# Varying an antibody Fv against a phage head-tail connector protein

The starting design was an antibody Fv modelled against a phage gp6-like head-tail connector protein from Clostridium perfringens, where it lay across a helical surface and the C-terminal tail. All structures and outcomes here were predicted by a model, and no binding was measured.

Target sequence: MELREIVKLDLKCSNIEASDEIIDLEIEKAKIDVCTYCNIEIIPPGLINVVANLAFDYIKLRNQMLNTDDKEIKSIEEGDTTINFNTSSTNIKSREIILNSYLTTLNDFRDIKF

Starting design: VH: EVQLVQSGAEVKKPGASVKVSCKASGYTFTDYVMYWVRQAPGQGLEWIGEIMVTIGPKNFNEKFKSRATLTVDTSTSTAYLELSSLRSEDTAVYYCARSAGTGYWGQGTLVTVSS VL: DIQMTQSPSSLSASVGDRVTITCKASQNIRRKLAWFQQKPGKAPKGLIRSASILESGVPSRFSGSGSGTDFTLTISSLQPEDFATYYCQQWRSLPLTFGQGTKVEIK

Predicted starting complex, target first:
Amino acid sequence: MELREIVKLDLKCSNIEASDEIIDLEIEKAKIDVCTYCNIEIIPPGLINVVANLAFDYIKLRNQMLNTDDKEIKSIEEGDTTINFNTSSTNIKSREIILNSYLTTLNDFRDIKF
Amino acid sequence: EVQLVQSGAEVKKPGASVKVSCKASGYTFTDYVMYWVRQAPGQGLEWIGEIMVTIGPKNFNEKFKSRATLTVDTSTSTAYLELSSLRSEDTAVYYCARSAGTGYWGQGTLVTVSS
Amino acid sequence: DIQMTQSPSSLSASVGDRVTITCKASQNIRRKLAWFQQKPGKAPKGLIRSASILESGVPSRFSGSGSGTDFTLTISSLQPEDFATYYCQQWRSLPLTFGQGTKVEIK
């Protein structure tokens, strides 16, 4: 099953909505994170499910942050607009936590070179 | 040409903190994990920890976990190791190293902890 | 933690000698083992990755073998520039750990 199809099926089974553009973006982020951590260029078959799960989790997190940010942005627009949407640091920490949950599996695929 | 250039030698007293920098050039900084290793005088190599530059996952040797902080500044392509509550046994040369490519170690930073 | 034990801790050899250094892991690390060379006052330099793959620019007199728990670095004909300390390092699991080192000295 193709990676994109796995992610779409997981989203559908969980009643999570995401545009095709967001799905593709978060899949690429998940691929990059896995490739960077493992020091590899191509996702091996043994990591397809990990990448799919990462992308799914990243999409779920994005939807939570967008809904929070939308409400927060609307309440702030009536006042001073100097706030820069700095909730990205929370998003980064959440991606870190998600990726950390897969490190045992990812460590089996690492090509560490000093 | 890949280079990792570390900050200069430090002399510290017990209980102080030190922050060692490692400036990367010649490659895309965000594509790799940065490692930190130390070597006490006349001793072997000891892995301190690592940081994934893009989104910040960190792994530490438990020996250092309570005292070591790893950070990055992607705008300057610089990684940092901060070690707090220094003791004399923390006297060592501290190295940064990139996760891929042999010979891609910093030149080392001597940290001396003495009264 | 996976302990890496090297032997011997030091050895004396002459130019042209065949040198063998062993590294034993406390657990199965498959082939996730690297060898490093370090000269005094210098940062370590990678020689071999994945137990047997020579890094770019490493002379062919260096070779590595082994899998599981027992690994060997061999220098087939020791040269003057090979007098150094050698370390093995595993990356099968965290924390990453090094052997204690093997110092190769001129006889």
């Amino acid at each position: 099953m193709e990676l994109r199809e796995i992610v779409k099926l997981d989203l559908k089974c969980s009643n999570i909505e995401a545009s095709d553009e967001i799905i593709d973006l978060e899949i690429e982020k998940a691929k990059i994170d896995v490739c960077t951590y493992c020091n590899i260029e191509i996702i091996p078959p043994g990591l397809i499910n990990v990448v799919a799960n990462l992308a799914f989790d990243y999409i779920k997190l994005r939807n939570q942050m967008l809904n929070t940010d939308d409400k927060e942005i609307k309440s702030i627009e009536e006042g001073d607009t100097t706030i820069n949407f700095n909730t990205s640091s929370t998003n980064i920490k959440s991606r870190e936590i998600i990726l950390n949950s897969y490190l045992t599996t990812l460590n089996d695929f690492r090509d560490i070179k000093f | 040409e890949v280079q990792l250039v570390q900050s200069g030698a430090e002399v510290k007293k017990p209980g102080a903190s030190v922050k060692v920098s490692c400036k990367a050039s010649g490659y895309t900084f965000t594509d790799y994990v940065m490692y930190w290793v130390r070597q006490a005088p006349g001793q072997g190599l000891e892995w301190i920890g690592e940081i994934m530059v893009t989104i910040g996952p960190k792994n530490f040797n438990e020996k250092f976990k309570s005292r070591a902080t790893l950070t990055v500044d992607t705008s300057t392509s610089t990684a940092y190791l901060e070690l707090s509550s220094l003791r004399s046994e923390d006297t060592a040369v501290y190295y940064c190293a990139r996760s891929a490519g042999t010979g891609y170690w910093g030149q080392g930073t001597l940290v001396t902890v003495s009264s | 933690d996976i302990q890496m034990t090297q032997s011997p801790s030091s050895l004396s050899a002459s130019v042209g000698d065949r040198v063998t250094i062993t590294c034993k892991a406390s657990q199965n690390i498959r082939r996730k083992l690297a060898w490093f060379q370090q000269k005094p006052g210098k940062a370590p330099k990678g020689l071999i990755r994945s137990a047997s793959i020579l890094e770019s620019g490493v002379p062919s007199r260096f070779s590595g073998s082994g899998s599981g728990t027992d690994f060997t670095l061999t220098i087939s004909s020791l040269q003057p520039e090979d007098f150094a300390t050698y370390y093995c390092q595993q990356w099968r699991s965290l924390p990453l750990t090094f052997g204690q080192g093997t110092k190769v000295e001129i006889k």

Numbering runs sequentially along each chain. Binder residues are marked VH or VL, and unmarked residues belong to the target.

In CDR-H2, VH Met52, VH Ile55 and VH Pro57 covered a helical patch that included Asp33, Tyr37, Arg95 and Leu99. VH Lys58 formed a salt bridge with Glu96, and VH Asn59 hydrogen-bonded to Tyr37. The target's tail lay between the variable domains, with Arg110 held by VH Glu50 and VH Tyr35, and with Ile112 and Phe114 among hydrophobic side chains. Each trial was compared with the incumbent, the best design up to that point.

## 1. VH G101D

The CDR-H3 change G101D gave a predicted gain and became the incumbent. VH Gly101 had only grazed Lys113 and Phe114, and the aspartate likewise just brushed Lys113. Nearby, however, VH Ser99 acquired hydrogen bonds to Asn39 and the Lys113 backbone. The benefit may therefore have been indirect, arising from a shift in the loop.

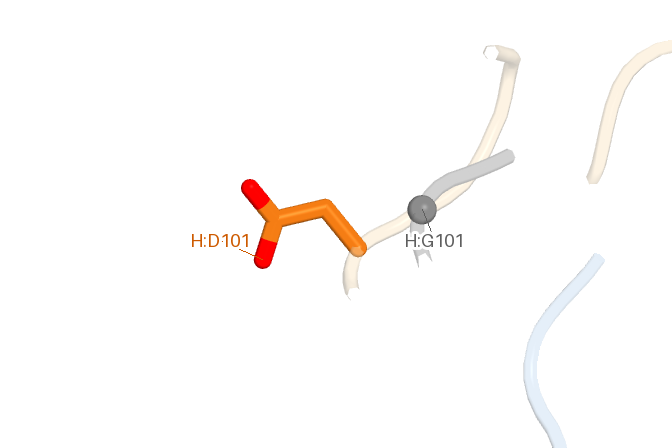
VH G101D, with the old side chain in gray and the new in orange; target residues, blue in these close-ups, are too distant to be drawn here. These views use one predicted model apiece and draw its polar contacts as dashes; some don't hold up in repeat predictions, and the text doesn't count them.

## 2. VH V33Q

V33Q, in CDR-H1, was computed to be unfavorable and was discarded. VH Val33 had packed against Tyr37. Glutamine kept that contact and added hydrogen bonds to Arg110 and the backbone of Thr36 and Tyr37, while the salt bridge from VH Lys58 to Glu96 disappeared. The new bonds may not have repaid the cost of fitting a longer, polar side chain into this space.

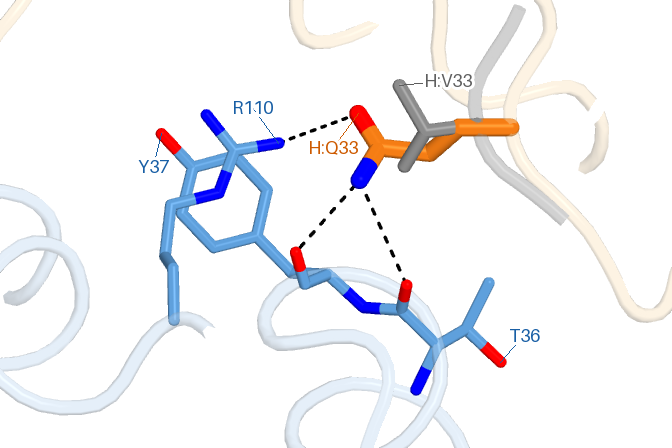
VH V33Q with target Thr36, Tyr37 and Arg110.

## 3. VH G56I and N59Y

With G56I and N59Y together in CDR-H2, the design was predicted to bind worse, and neither was kept. VH Ile56, like the glycine, hardly reached Glu96. VH Tyr59 exchanged the asparagine's hydrogen bond to Tyr37 for one to Asn100 and packed against Tyr37, Asn100 and Leu103.

VL Arg30 gained a salt bridge to Asp108, but VH Ile55 and VH Pro57 both left Leu99, and VH Lys58 lost Glu96. This suggested a displaced loop, for which either change could have been responsible.

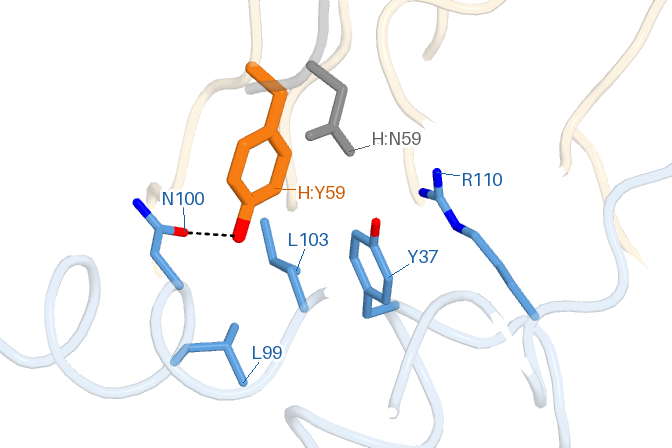
VH N59Y with target Tyr37, Leu99, Asn100, Leu103 and Arg110.

## 4. VH I55Y and A100G

Combining I55Y in CDR-H2 with A100G in CDR-H3 made the design more likely to bind, by the model, and both were carried forward. VH Ile55 had rested on Arg95 and Leu99. The tyrosine spread over Asp33, Ile92, Arg95 and Glu96 and hydrogen-bonded to Asp33 and Tyr58, as suits a ring with a polar tip.

VH Gly100 made a backbone hydrogen bond to Asn39 in place of the alanine's to Lys113, and VH Ser99 lost its bonds to both residues. The contributions of the two changes could not be separated.

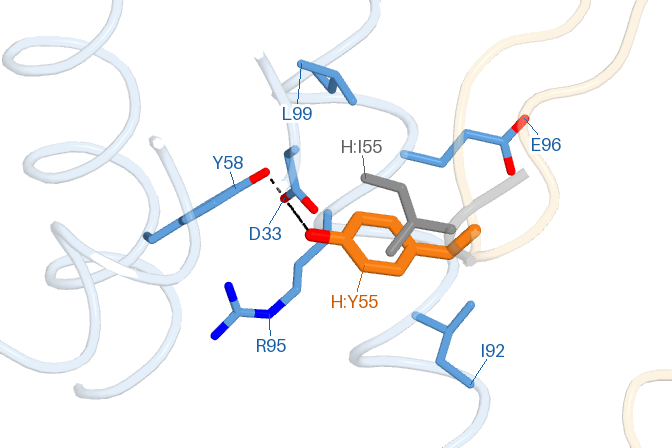
VH I55Y with target Asp33, Tyr58, Ile92, Arg95, Glu96 and Leu99.

## 5. VH P57Y

P57Y, in CDR-H2, produced a large predicted loss and was rejected. The proline had packed on Leu99, and the tyrosine reached Tyr37 and Asn100 as well. Despite some new contacts elsewhere, VH Asn59 lost its hydrogen bond to Tyr37, and VH Val37 and VL Phe98 lost hold of Phe114. The bulky ring may have shifted the Fv enough to disturb the seating of the tail.

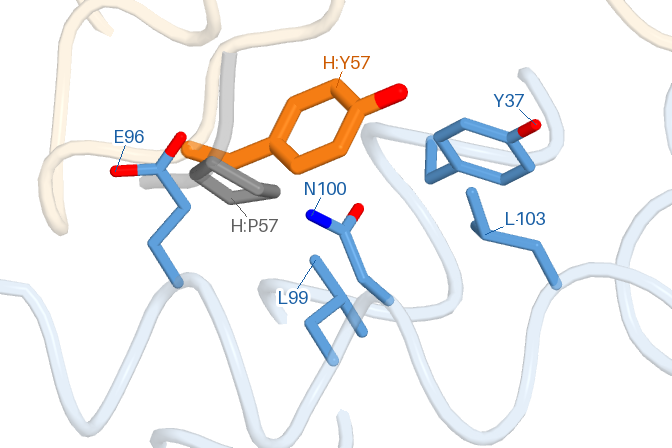
VH P57Y, with the old binder laid onto the new pose, and target Tyr37, Glu96, Leu99, Asn100 and Leu103.

## 6. VH M52F

The CDR-H2 change M52F was computed to be strongly unfavorable, and the incumbent stood. VH Met52 had fitted among Asp33, Thr36, Tyr37 and Leu99. With phenylalanine, the model could not place the binder reliably, so no new contacts could be read. A flexible methionine plausibly followed this surface in a way that a rigid ring could not.

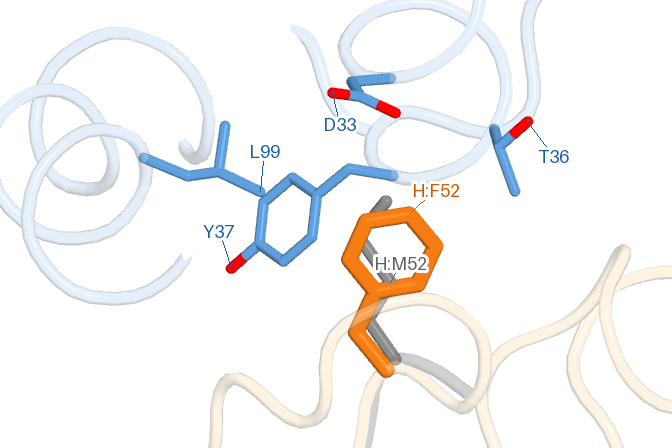
VH M52F with target Asp33, Thr36, Tyr37 and Leu99.

## 7. VH V33W and G100V

A design carrying V33W in CDR-H1 and G100V in CDR-H3 was predicted to bind far worse and was dropped. VH Val33 had lain at the margin of Thr36, Tyr37 and Arg110, and the VH Gly100 backbone had bonded to Asn39. No dependable arrangement of the complex emerged after the changes. Both added bulk, so crowding at either site was a possible cause.

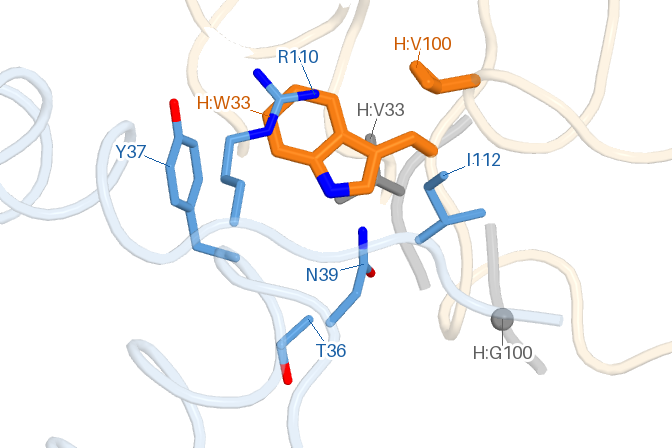
VH V33W and G100V with target Thr36, Tyr37, Asn39, Arg110 and Ile112.

## 8. VL L94E

L94E, in CDR-L3, led to a predicted loss and was not retained. Leucine and glutamate both made only glancing contact with Asn107 and Arg110, so the added charge found no salt bridge. VH Gly100 gained a backbone hydrogen bond to Lys113, and the contacts did not explain the loss.

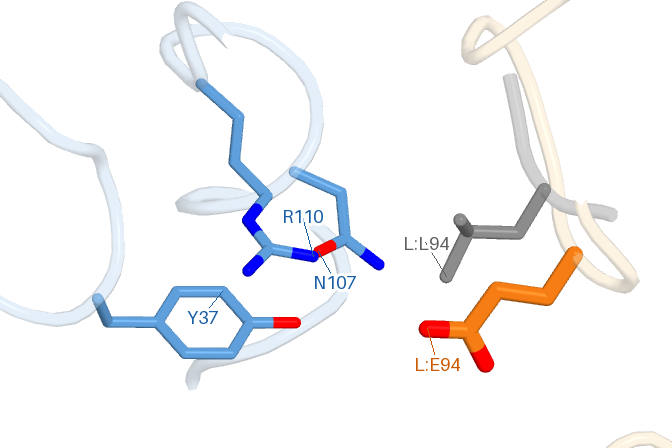
VL L94E with target Tyr37, Asn107 and Arg110.

## 9. VH D101F

D101F, in CDR-H3, left the design much less likely to bind, by the model, and the aspartate stayed. VH Asp101 had sat near the like-charged Glu41. Phenylalanine removed that apparent repulsion but scarcely met Lys113. Direct contacts did not account for the result, although the preference for aspartate over both glycine and phenylalanine was consistent with a role in shaping the loop.

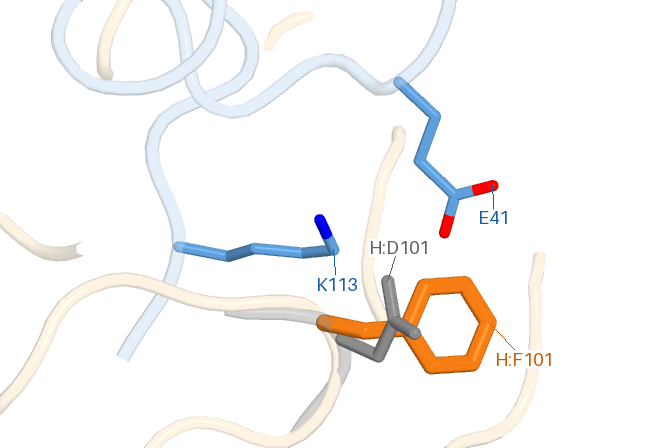
VH D101F with target Glu41 and Lys113.

## 10. VH P57L

P57L, in CDR-H2, was computed to be favorable and became the incumbent. Where proline had touched only Leu99, leucine packed against Tyr37, Glu96, Leu99, Asn100 and Leu103. VH Tyr55 also came into contact with Leu99. A medium-sized aliphatic side chain appeared to fill this largely hydrophobic patch without the disruption seen with tyrosine.

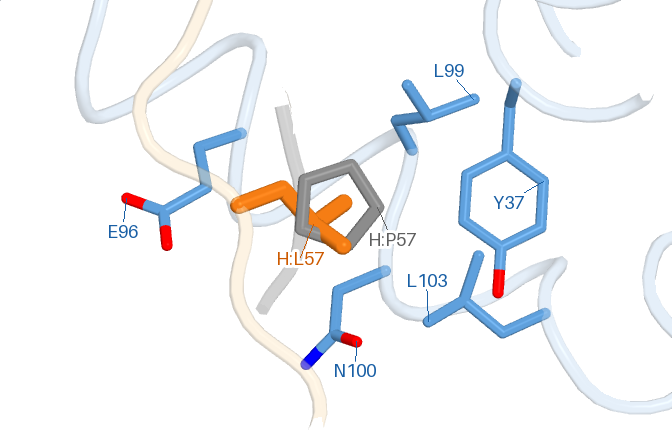
VH P57L with target Tyr37, Glu96, Leu99, Asn100 and Leu103.

## 11. VH N59R

The CDR-H2 variant N59R was predicted to bind worse and was set aside. Arginine preserved the asparagine's hydrogen bond to Tyr37 and added packing on Leu103, so no lost contact explained the outcome. Placing a long, charged side chain beside a hydrophobic residue, with no acidic partner on the target, may have been costly.

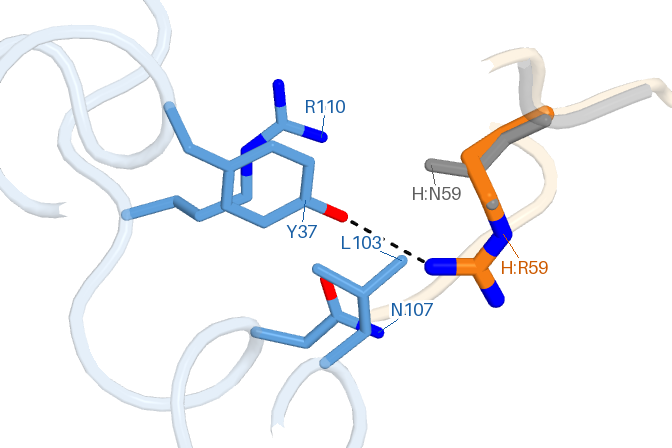
VH N59R with target Tyr37, Leu103, Asn107 and Arg110.

## 12. VH R98S and G100N

Pairing R98S with G100N in CDR-H3 brought a large predicted loss, and both were discarded. VH Arg98 had been peripheral to Lys113 and Phe114, and serine was similarly marginal to Lys113. VH Asn100 made no consistent target contact, and the backbone hydrogen bond to Asn39 passed to VH Ser99. VL Trp91 gained a bond to the Arg110 backbone but left Asp111. Losing either the glycine's flexibility or the arginine's support at the loop base could have reshaped CDR-H3.

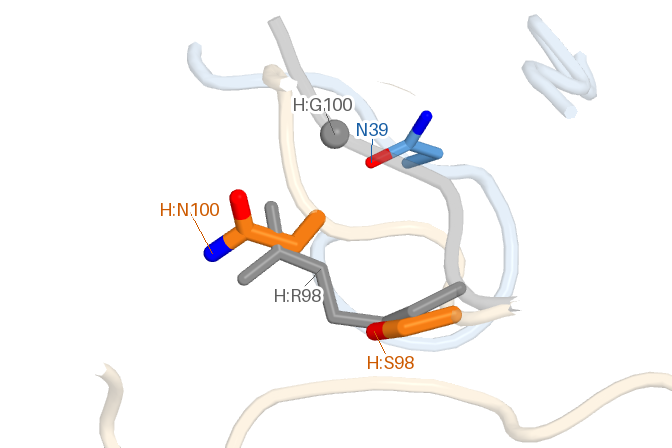
VH G100N and R98S with target Asn39.

## 13. VH Y55L and S99D

Y55L in CDR-H2, together with S99D in CDR-H3, was predicted to bind better, and the pair was adopted. VH Leu55 gave up the tyrosine's hydrogen bond to Asp33 and its contact with Ile92, yet still packed on Asp33, Arg95, Glu96 and Leu99. VH Asp99 settled against Asn39, which the serine had only skimmed.

VH Gly100 gained a backbone hydrogen bond to Lys113, and VL Trp91 traded packing on Arg110 for a bond to its backbone. Closer pairing with the tail may have helped, but neither change could be credited alone.

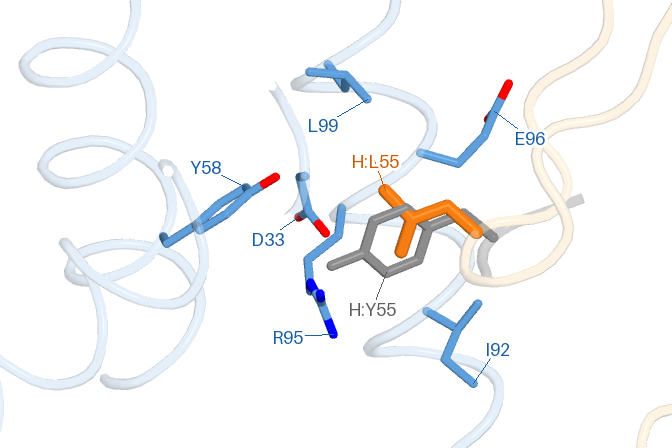
VH Y55L with target Asp33, Tyr58, Ile92, Arg95, Glu96 and Leu99.

## 14. VH L57Y and VL R30T

The combination of L57Y in CDR-H2 and R30T in CDR-L1 was computed to be unfavorable and was not kept. VH Tyr57 retained most of the leucine's contacts and hydrogen-bonded to Asn100, but lost Leu99. VL Arg30 had been just within reach of Asp108, whereas threonine had no stable target contact. The backbone hydrogen bond from VH Asp101 to Lys113 also disappeared. The result agreed with the earlier tyrosine at this position, though the VL change may have contributed.

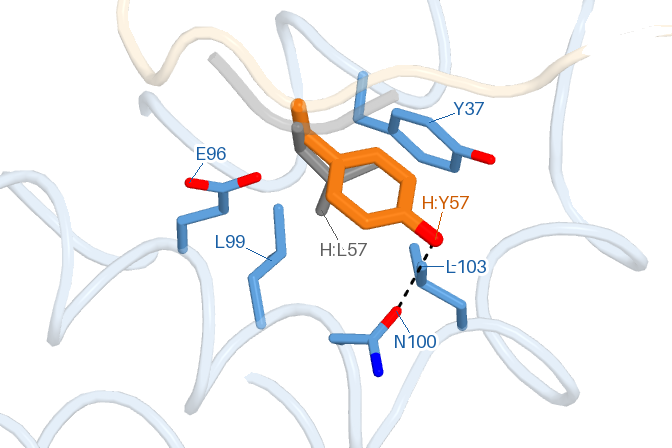
VH L57Y with target Tyr37, Glu96, Leu99, Asn100 and Leu103.

## 15. VH D99R

D99R, in CDR-H3, made the design less likely to bind, by the model, and was rejected. Arginine kept the aspartate's packing on Asn39 and added a hydrogen bond to it. However, VH Gly100 lost its backbone bond to Asn39, and VH Asp101 no longer lay near Glu41. The longer, oppositely charged side chain may have moved the loop out of its preferred position.

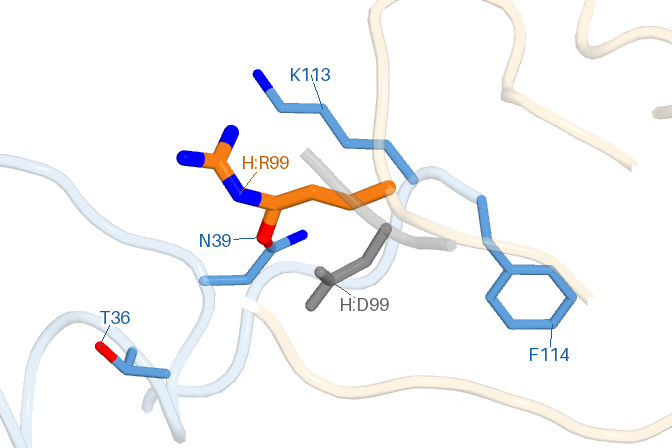
VH D99R with target Thr36, Asn39, Lys113 and Phe114.

## The final design

The best design overall came from trial 13. It differed from the start by I55L, P57L, S99D, A100G and G101D, all in VH, and was predicted to bind far better, with a confidently modelled interface.

Final design: VH: EVQLVQSGAEVKKPGASVKVSCKASGYTFTDYVMYWVRQAPGQGLEWIGEIMVTLGLKNFNEKFKSRATLTVDTSTSTAYLELSSLRSEDTAVYYCARDGDTGYWGQGTLVTVSS VL: DIQMTQSPSSLSASVGDRVTITCKASQNIRRKLAWFQQKPGKAPKGLIRSASILESGVPSRFSGSGSGTDFTLTISSLQPEDFATYYCQQWRSLPLTFGQGTKVEIK

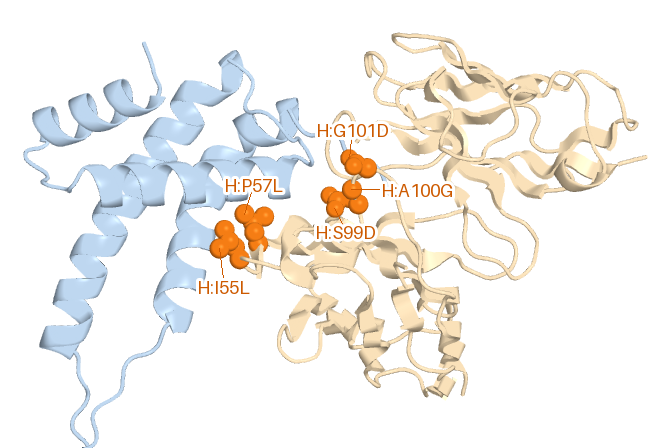
The final complex, with the target in pale blue, the binder in pale orange and the side chains that differ from the start as orange spheres.

## What the target wanted from a binder

On the helical patch around Tyr37, Leu99 and Leu103, the predictions favored aliphatic side chains of moderate size: VH Met52, VH Leu57 and, as part of a paired change, VH Leu55. Beside them, they favored a compact hydrogen-bonding VH Asn59 and a small VH Val33.

At the tail, the favored design enclosed Ile112 and Phe114 with hydrophobic residues, including VH Tyr35, VH Trp105, VL Phe36, VL Leu96 and VL Phe98. It paired Arg110 with VH Glu50 and Asp108 with VL Arg92, although these starting contacts were never varied directly. In CDR-H3, the predictions favored Asp-Gly-Asp at VH 99 to 101, which laid the loop backbone against Asn39 and Lys113.

The model argued against aromatic rings at VH 52, 57 and 101, arginine at VH 59 and 99, glutamine at VH 33 and glutamate at VL 94. Larger residues at VH 100 also fared badly, though only in paired changes. Extra side-chain hydrogen bonds often accompanied predicted losses, so the predictions favored a close fit that preserved the existing contacts with both helices and tail.